# Antibody Fv variants against a bacterial 8-oxo-dGTP diphosphatase

Target, bacterial 8-oxo-dGTP diphosphatase: MARSNKPHFHVTAGLLWQSGMVMITKRPEGSHLAGLWEFPGGKQEAGETLEECLEREIKEELGLEVRAEKLLLTVDHEYEDRFISLYFFLCAQLGGEPKPLECEEMRWVRPEDLTQYRFPPPDKKIIERLTMEYWSDGVVE

Starting Fv, numbered sequentially along each chain: VH: QVQLVQSGAEVKKPGASVKVSCKAFGYTFIRYDIHWVRQAPGQGLEWVGWIRPNRGTTNYAQKFQGRVTMTRDTSISTAYMELSRLRSDDTAVYYCARTSLLLPEHQIWGQGTMVTVSS VL: DIQMTQSPSSVSASVGDRVTIACRASESVNKDLNWYQQRPGKAPQLLIYAASSLRSGVPSRFSGSGSGTDFTLTINSLQPEDFATYYCQQIWDMPFTFGGGTKLEIK

All structures and binding outcomes described here were computed, not measured.

## Heavy R31F and heavy L102F

The mutant carrying heavy R31F and L102F was strongly disfavored by the calculation. In the starting baseline, heavy R31 in CDR-H1 hydrogen-bonded to the backbone of target V139, and heavy L102 in CDR-H3 lay against target R129. The mutant could not be placed reliably on the target, and neither phenylalanine could be blamed individually.

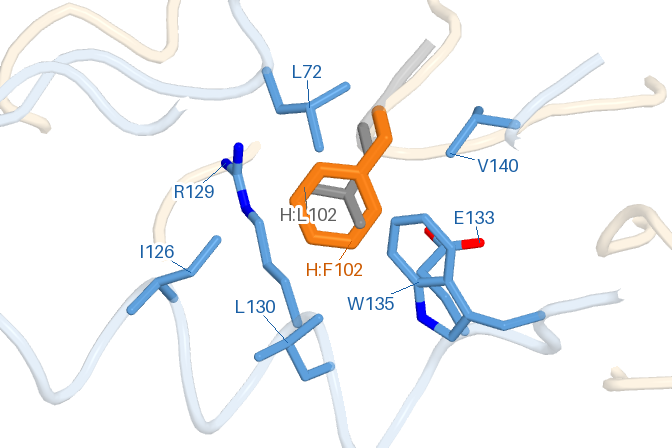
Heavy L102F near target L72, I126, R129 and W135, with the old side chain gray, the new one orange and target residues blue. Only one of the repeated predictions is pictured each time, with dashes for its possible hydrogen bonds; the discussion ignores those that don't recur across predictions.

## Heavy N54Y and light W92Q

Predicted affinity fell sharply with heavy N54Y and light W92Q. Heavy N54 in CDR-H2 had only grazed target D137, whereas light W92 in CDR-L3 held target K125 through packing and a backbone hydrogen bond. Losing the broad indole surface was a plausible cause, although the mutant gave no dependable structure to check.

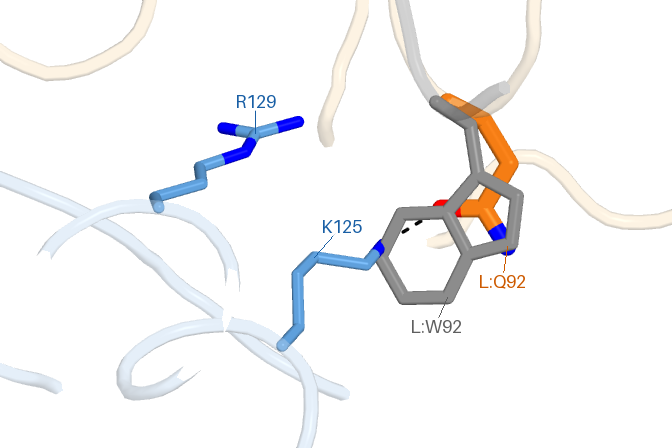
Light W92Q beside target K125 and R129.

## Heavy S100R

Heavy S100R, in CDR-H3, was predicted to bind more tightly and became the baseline. The serine had hydrogen-bonded to target E133, while the arginine bonded to the backbone of target Y134. Its longer reach probably helped, as may a positive charge near target E133 and heavy D33, acids that sat close together.

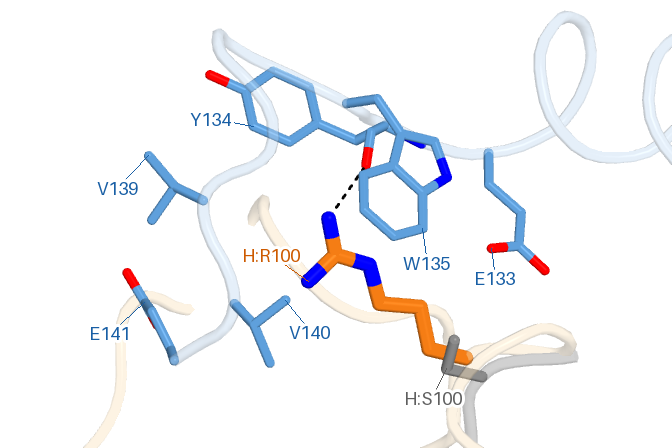
Heavy S100R with target E133, Y134, W135 and V139 to E141.

## Heavy R52N and heavy H106L

Combining heavy R52N with H106L lowered predicted affinity greatly. Heavy R52 in CDR-H2 had rested on target M132 and E133 and hydrogen-bonded to the backbone of the former. Heavy H106 in CDR-H3 had scarcely reached target V140 and E141. No trustworthy binding mode emerged, so the contacts left the loss unexplained.

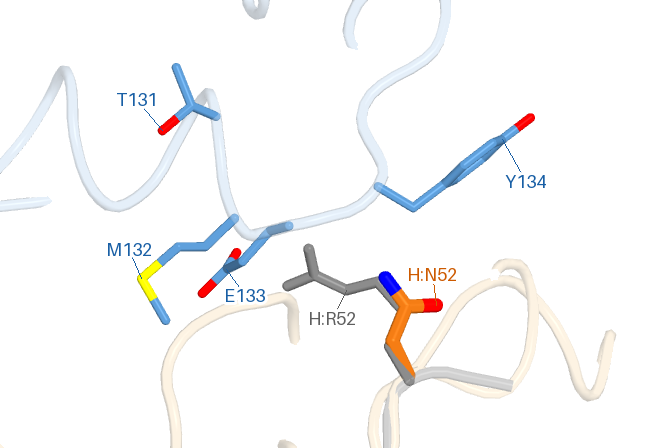
Heavy R52N, overlaid on the baseline's pose, beside target T131 to Y134.

## Heavy L102E and heavy H106D

With heavy L102E and H106D, the Fv was predicted to bind far more weakly, and its placement was uncertain. In this baseline, heavy L102 nestled among target L72, I126, R129, E133 and W135, with a backbone hydrogen bond to target E133. Burying a carboxylate in that largely nonpolar patch was probably costly. However, both mutants that altered heavy H106 fared badly, so the histidine may have mattered too.

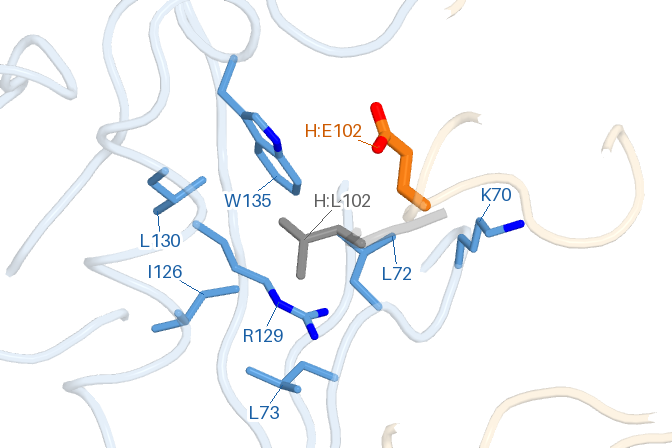
Heavy L102E among target L72, I126, R129, L130 and W135.

## Heavy L103Y and light N30S

The calculation favored heavy L103Y with light N30S, and both were carried forward. In CDR-H3, the leucine had touched target K70 and V140, while the tyrosine lay against target K70 and L72. In CDR-L1, the serine kept the asparagine's packing on target V75 and D76 and its hydrogen bond to the latter's backbone.

Elsewhere, light W92 gained contact with target V75, heavy L102 lost its backbone bond to target E133, and light K31 lost a salt bridge to target D76. The smaller serine may have let the light chain settle differently, but neither mutation was tested alone.

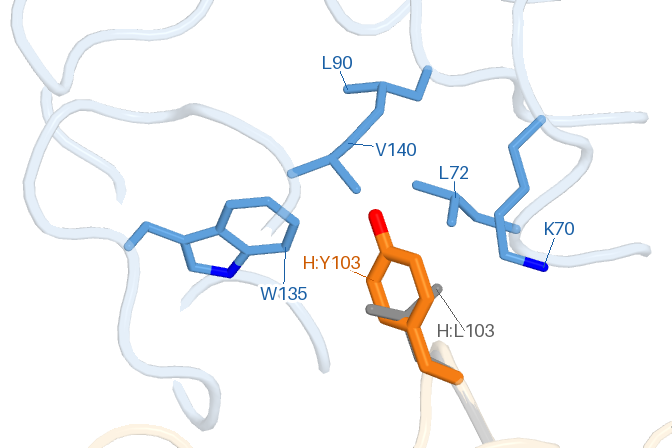
Heavy L103Y near target K70, L72, W135 and V140.

## Heavy E105I and light D32I

Heavy E105I and light D32I together sent predicted affinity steeply down. Each removed a salt bridge, from heavy E105 in CDR-H3 to target K70 and from light D32 in CDR-L1 to target R129. No reliable complex was obtained, plausibly because isoleucine left these basic residues without their charge partners.

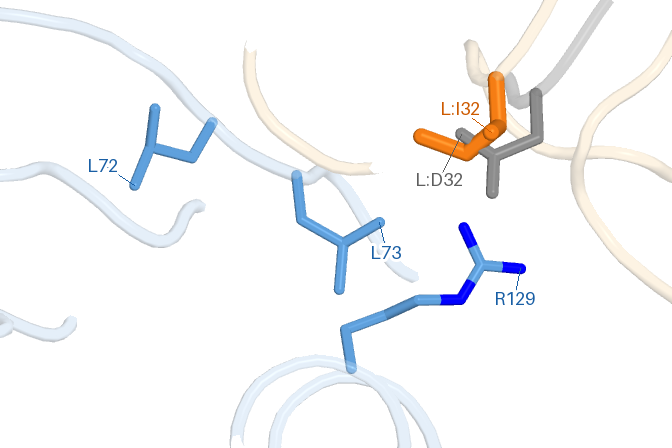
Light D32I beside target L72, L73 and R129.

## Heavy R31L and light I91L

Heavy R31L with light I91L left predicted affinity about level, and the baseline stayed. Heavy R31 had contacted target Y134 and formed a salt bridge with target E141; the leucine instead leaned on target V139 and E141, suggesting the charge was dispensable. Light 91 in CDR-L3 bonded to target R129 through its backbone, which either side chain allowed.

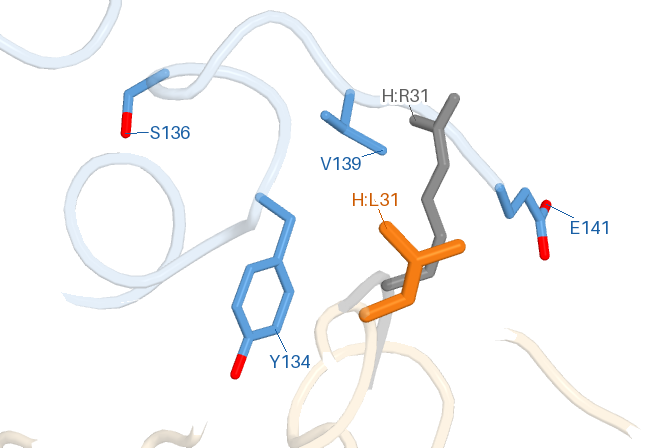
Heavy R31L with target Y134, S136, V139 and E141.

## Heavy R31S and heavy R100H

The pairing of heavy R31S and R100H was heavily disfavored by the calculation. In this baseline, the arginines formed salt bridges with target E141 and E133, respectively, and neither replacement kept a stable contact. The Fv shifted and made new contacts, but heavy L101 lost its backbone bond to target E133, and heavy L102 left target L72 and I126 for target W17 and K70. Since heavy 31 had tolerated leucine, losing heavy R100 seemed the likelier cause.

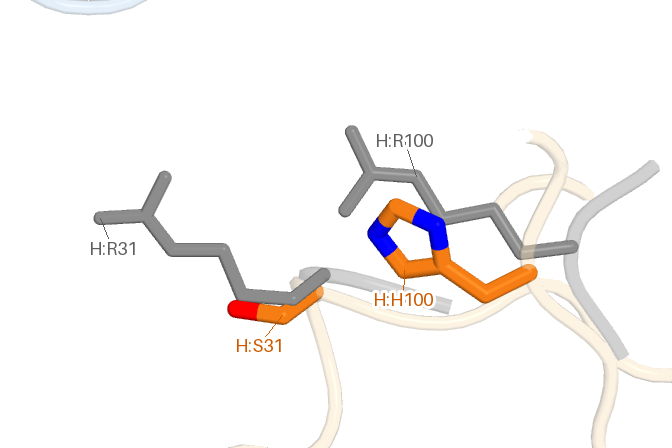
Heavy R31S and R100H, with the baseline Fv superimposed on the mutant's pose and no target residue near enough to draw.

## Heavy E105Y

On its own, heavy E105Y was predicted to bind much more weakly. The glutamate's salt bridge with target K70 gave way to a glancing contact, and heavy Y103 also lost its hold on that lysine. This suggested that the acid both paired with the lysine and positioned it for neighboring packing.

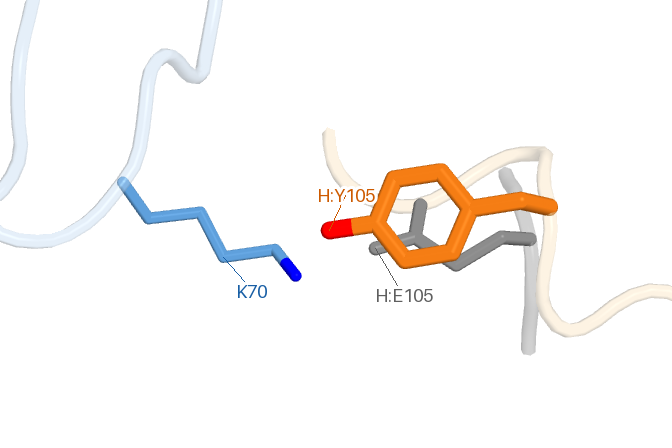
Heavy E105Y next to target K70.

## Heavy E105W and light K31Y

Introducing heavy E105W and light K31Y caused a large fall in predicted affinity. The tryptophan lay against target K70 but could not replace the salt bridge, while the tyrosine in CDR-L1 preserved contact with target T74. The Fv moved, heavy Y103 parted from target K70, and light S30 and framework residue light S67 lost their hydrogen bonds to target D76. Given heavy E105Y, the missing acid was probably explanation enough.

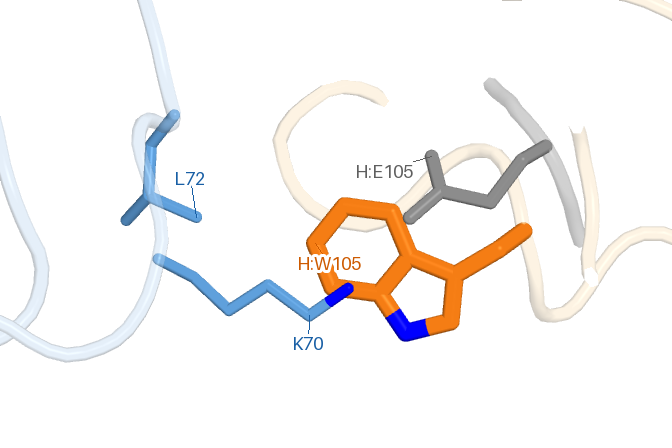
Heavy E105W beside target K70 and L72.

## Heavy R52N and light K31R

Predicted affinity rose with heavy R52N and light K31R, making this mutant the baseline. The asparagine kept the hydrogen bond to the backbone of target M132 while shedding the arginine's packing, and heavy W50 gained contact with target E133. Light R31 still touched target T74 and added packing and a salt bridge with target D76, which lost its bond to light S67.

The new charge pair may have driven the gain, though it was not isolated. The result also cast suspicion on heavy H106L in the earlier mutant containing heavy R52N.

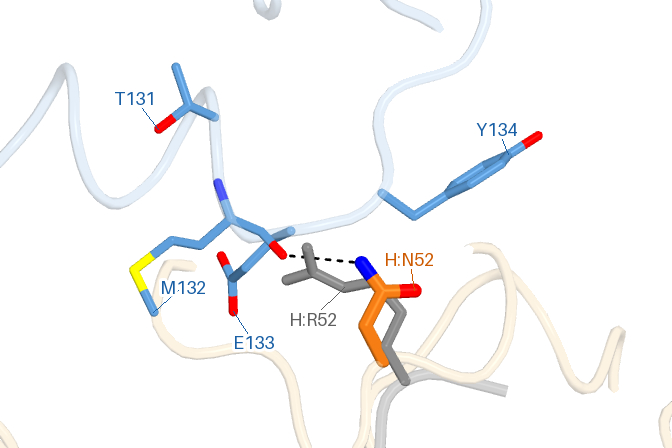
Heavy R52N alongside target T131, M132, E133 and Y134.

## Heavy R100I and heavy L101V

The CDR-H3 mutant with heavy R100I and L101V was predicted to bind more weakly. Valine retained the leucine's packing on target R129 and E133 and its backbone bond to the latter. Isoleucine lost the arginine's bond to target Y134 and only brushed target E133, making it the more probable cause. New contacts from heavy Y32 to target V140 and E141, and from light S30 to target T74, did not compensate.

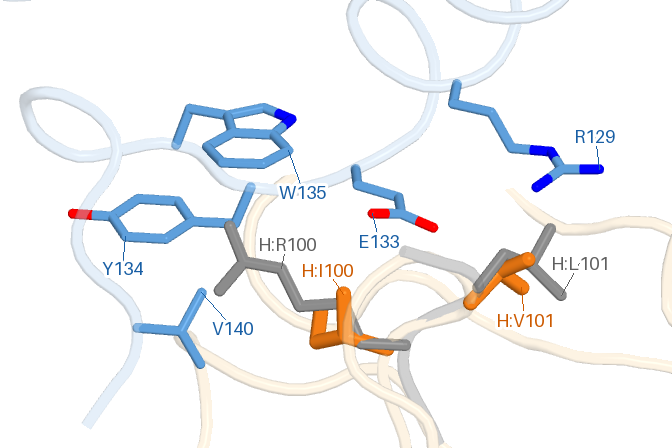
Heavy R100I and L101V near target R129, E133, Y134 and W135.

## Heavy Y103L and light R31K

The reversions heavy Y103L and light R31K made little difference to predicted affinity and were not adopted. The leucine kept target K70 and V140 but lost the tyrosine's contacts with target L72 and W135, and the lysine kept target T74 but released target D76. Meanwhile, light S67 regained its bond to target D76, and heavy R31 formed a salt bridge with target D137. These may have offset the losses, and the tie cautioned against crediting the earlier gains to heavy Y103 or light R31 alone.

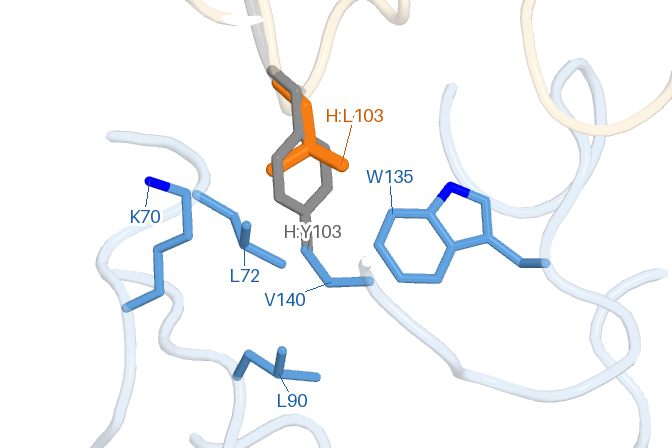
Heavy Y103L among target K70, L72, W135 and V140.

## Heavy D33T and heavy Y103E

Heavy D33T with Y103E was neither favored nor disfavored by the calculation, so the baseline stood. The threonine in CDR-H1 removed a like charge beside target E133 but hardly touched it. The glutamate kept contact with target K70 and L72, trading packing on target W135 and V140 for a salt bridge to the lysine. The effects may have been small or may have canceled.

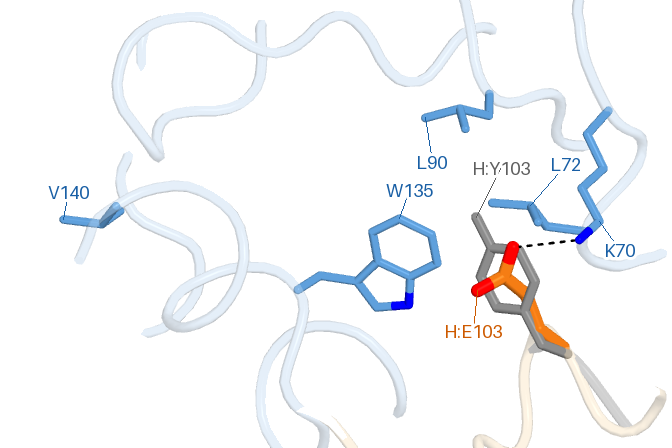
Heavy Y103E with target K70, L72, W135 and V140.

## Heavy R52N, S100R and L103Y with light N30S and K31R

The best design carried these five mutations and was predicted to bind far more tightly than the start, with a confidently modeled interface.

Final Fv: VH: QVQLVQSGAEVKKPGASVKVSCKAFGYTFIRYDIHWVRQAPGQGLEWVGWINPNRGTTNYAQKFQGRVTMTRDTSISTAYMELSRLRSDDTAVYYCARTRLLYPEHQIWGQGTMVTVSS VL: DIQMTQSPSSVSASVGDRVTIACRASESVSRDLNWYQQRPGKAPQLLIYAASSLRSGVPSRFSGSGSGTDFTLTINSLQPEDFATYYCQQIWDMPFTFGGGTKLEIK

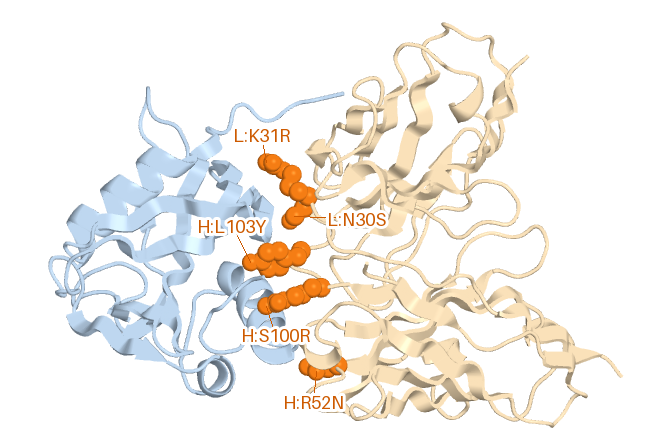
The whole final complex, with the target pale blue, the Fv pale orange and side chains that differ from the start as orange spheres.

The predictions favored a nonpolar CDR-H3 core flanked by matched charges. Heavy L101 lay on target R129 and E133, and heavy L102 covered target L72, I126 and W135. The clearest preferences, each supported by a single mutation, were arginine at heavy 100, near target E133 and Y134, and glutamate at heavy 105, facing target K70. Paired mutations gave less direct support for leucine at heavy 102, an acid at light 32 opposite target R129, and tryptophan at light 92 against target K125.

Heavy 31 and 103 accepted both charged and nonpolar side chains, and light 31 took either lysine or arginine. Small polar residues sufficed at heavy 52 and light 30, where hydrogen bonds to the target backbone persisted. The predictions argued against hydrophobic or aromatic replacements for heavy E105 and shorter substitutes for heavy R100, and more tentatively against an acid or a bulky ring at heavy 102 or the replacement of heavy H106.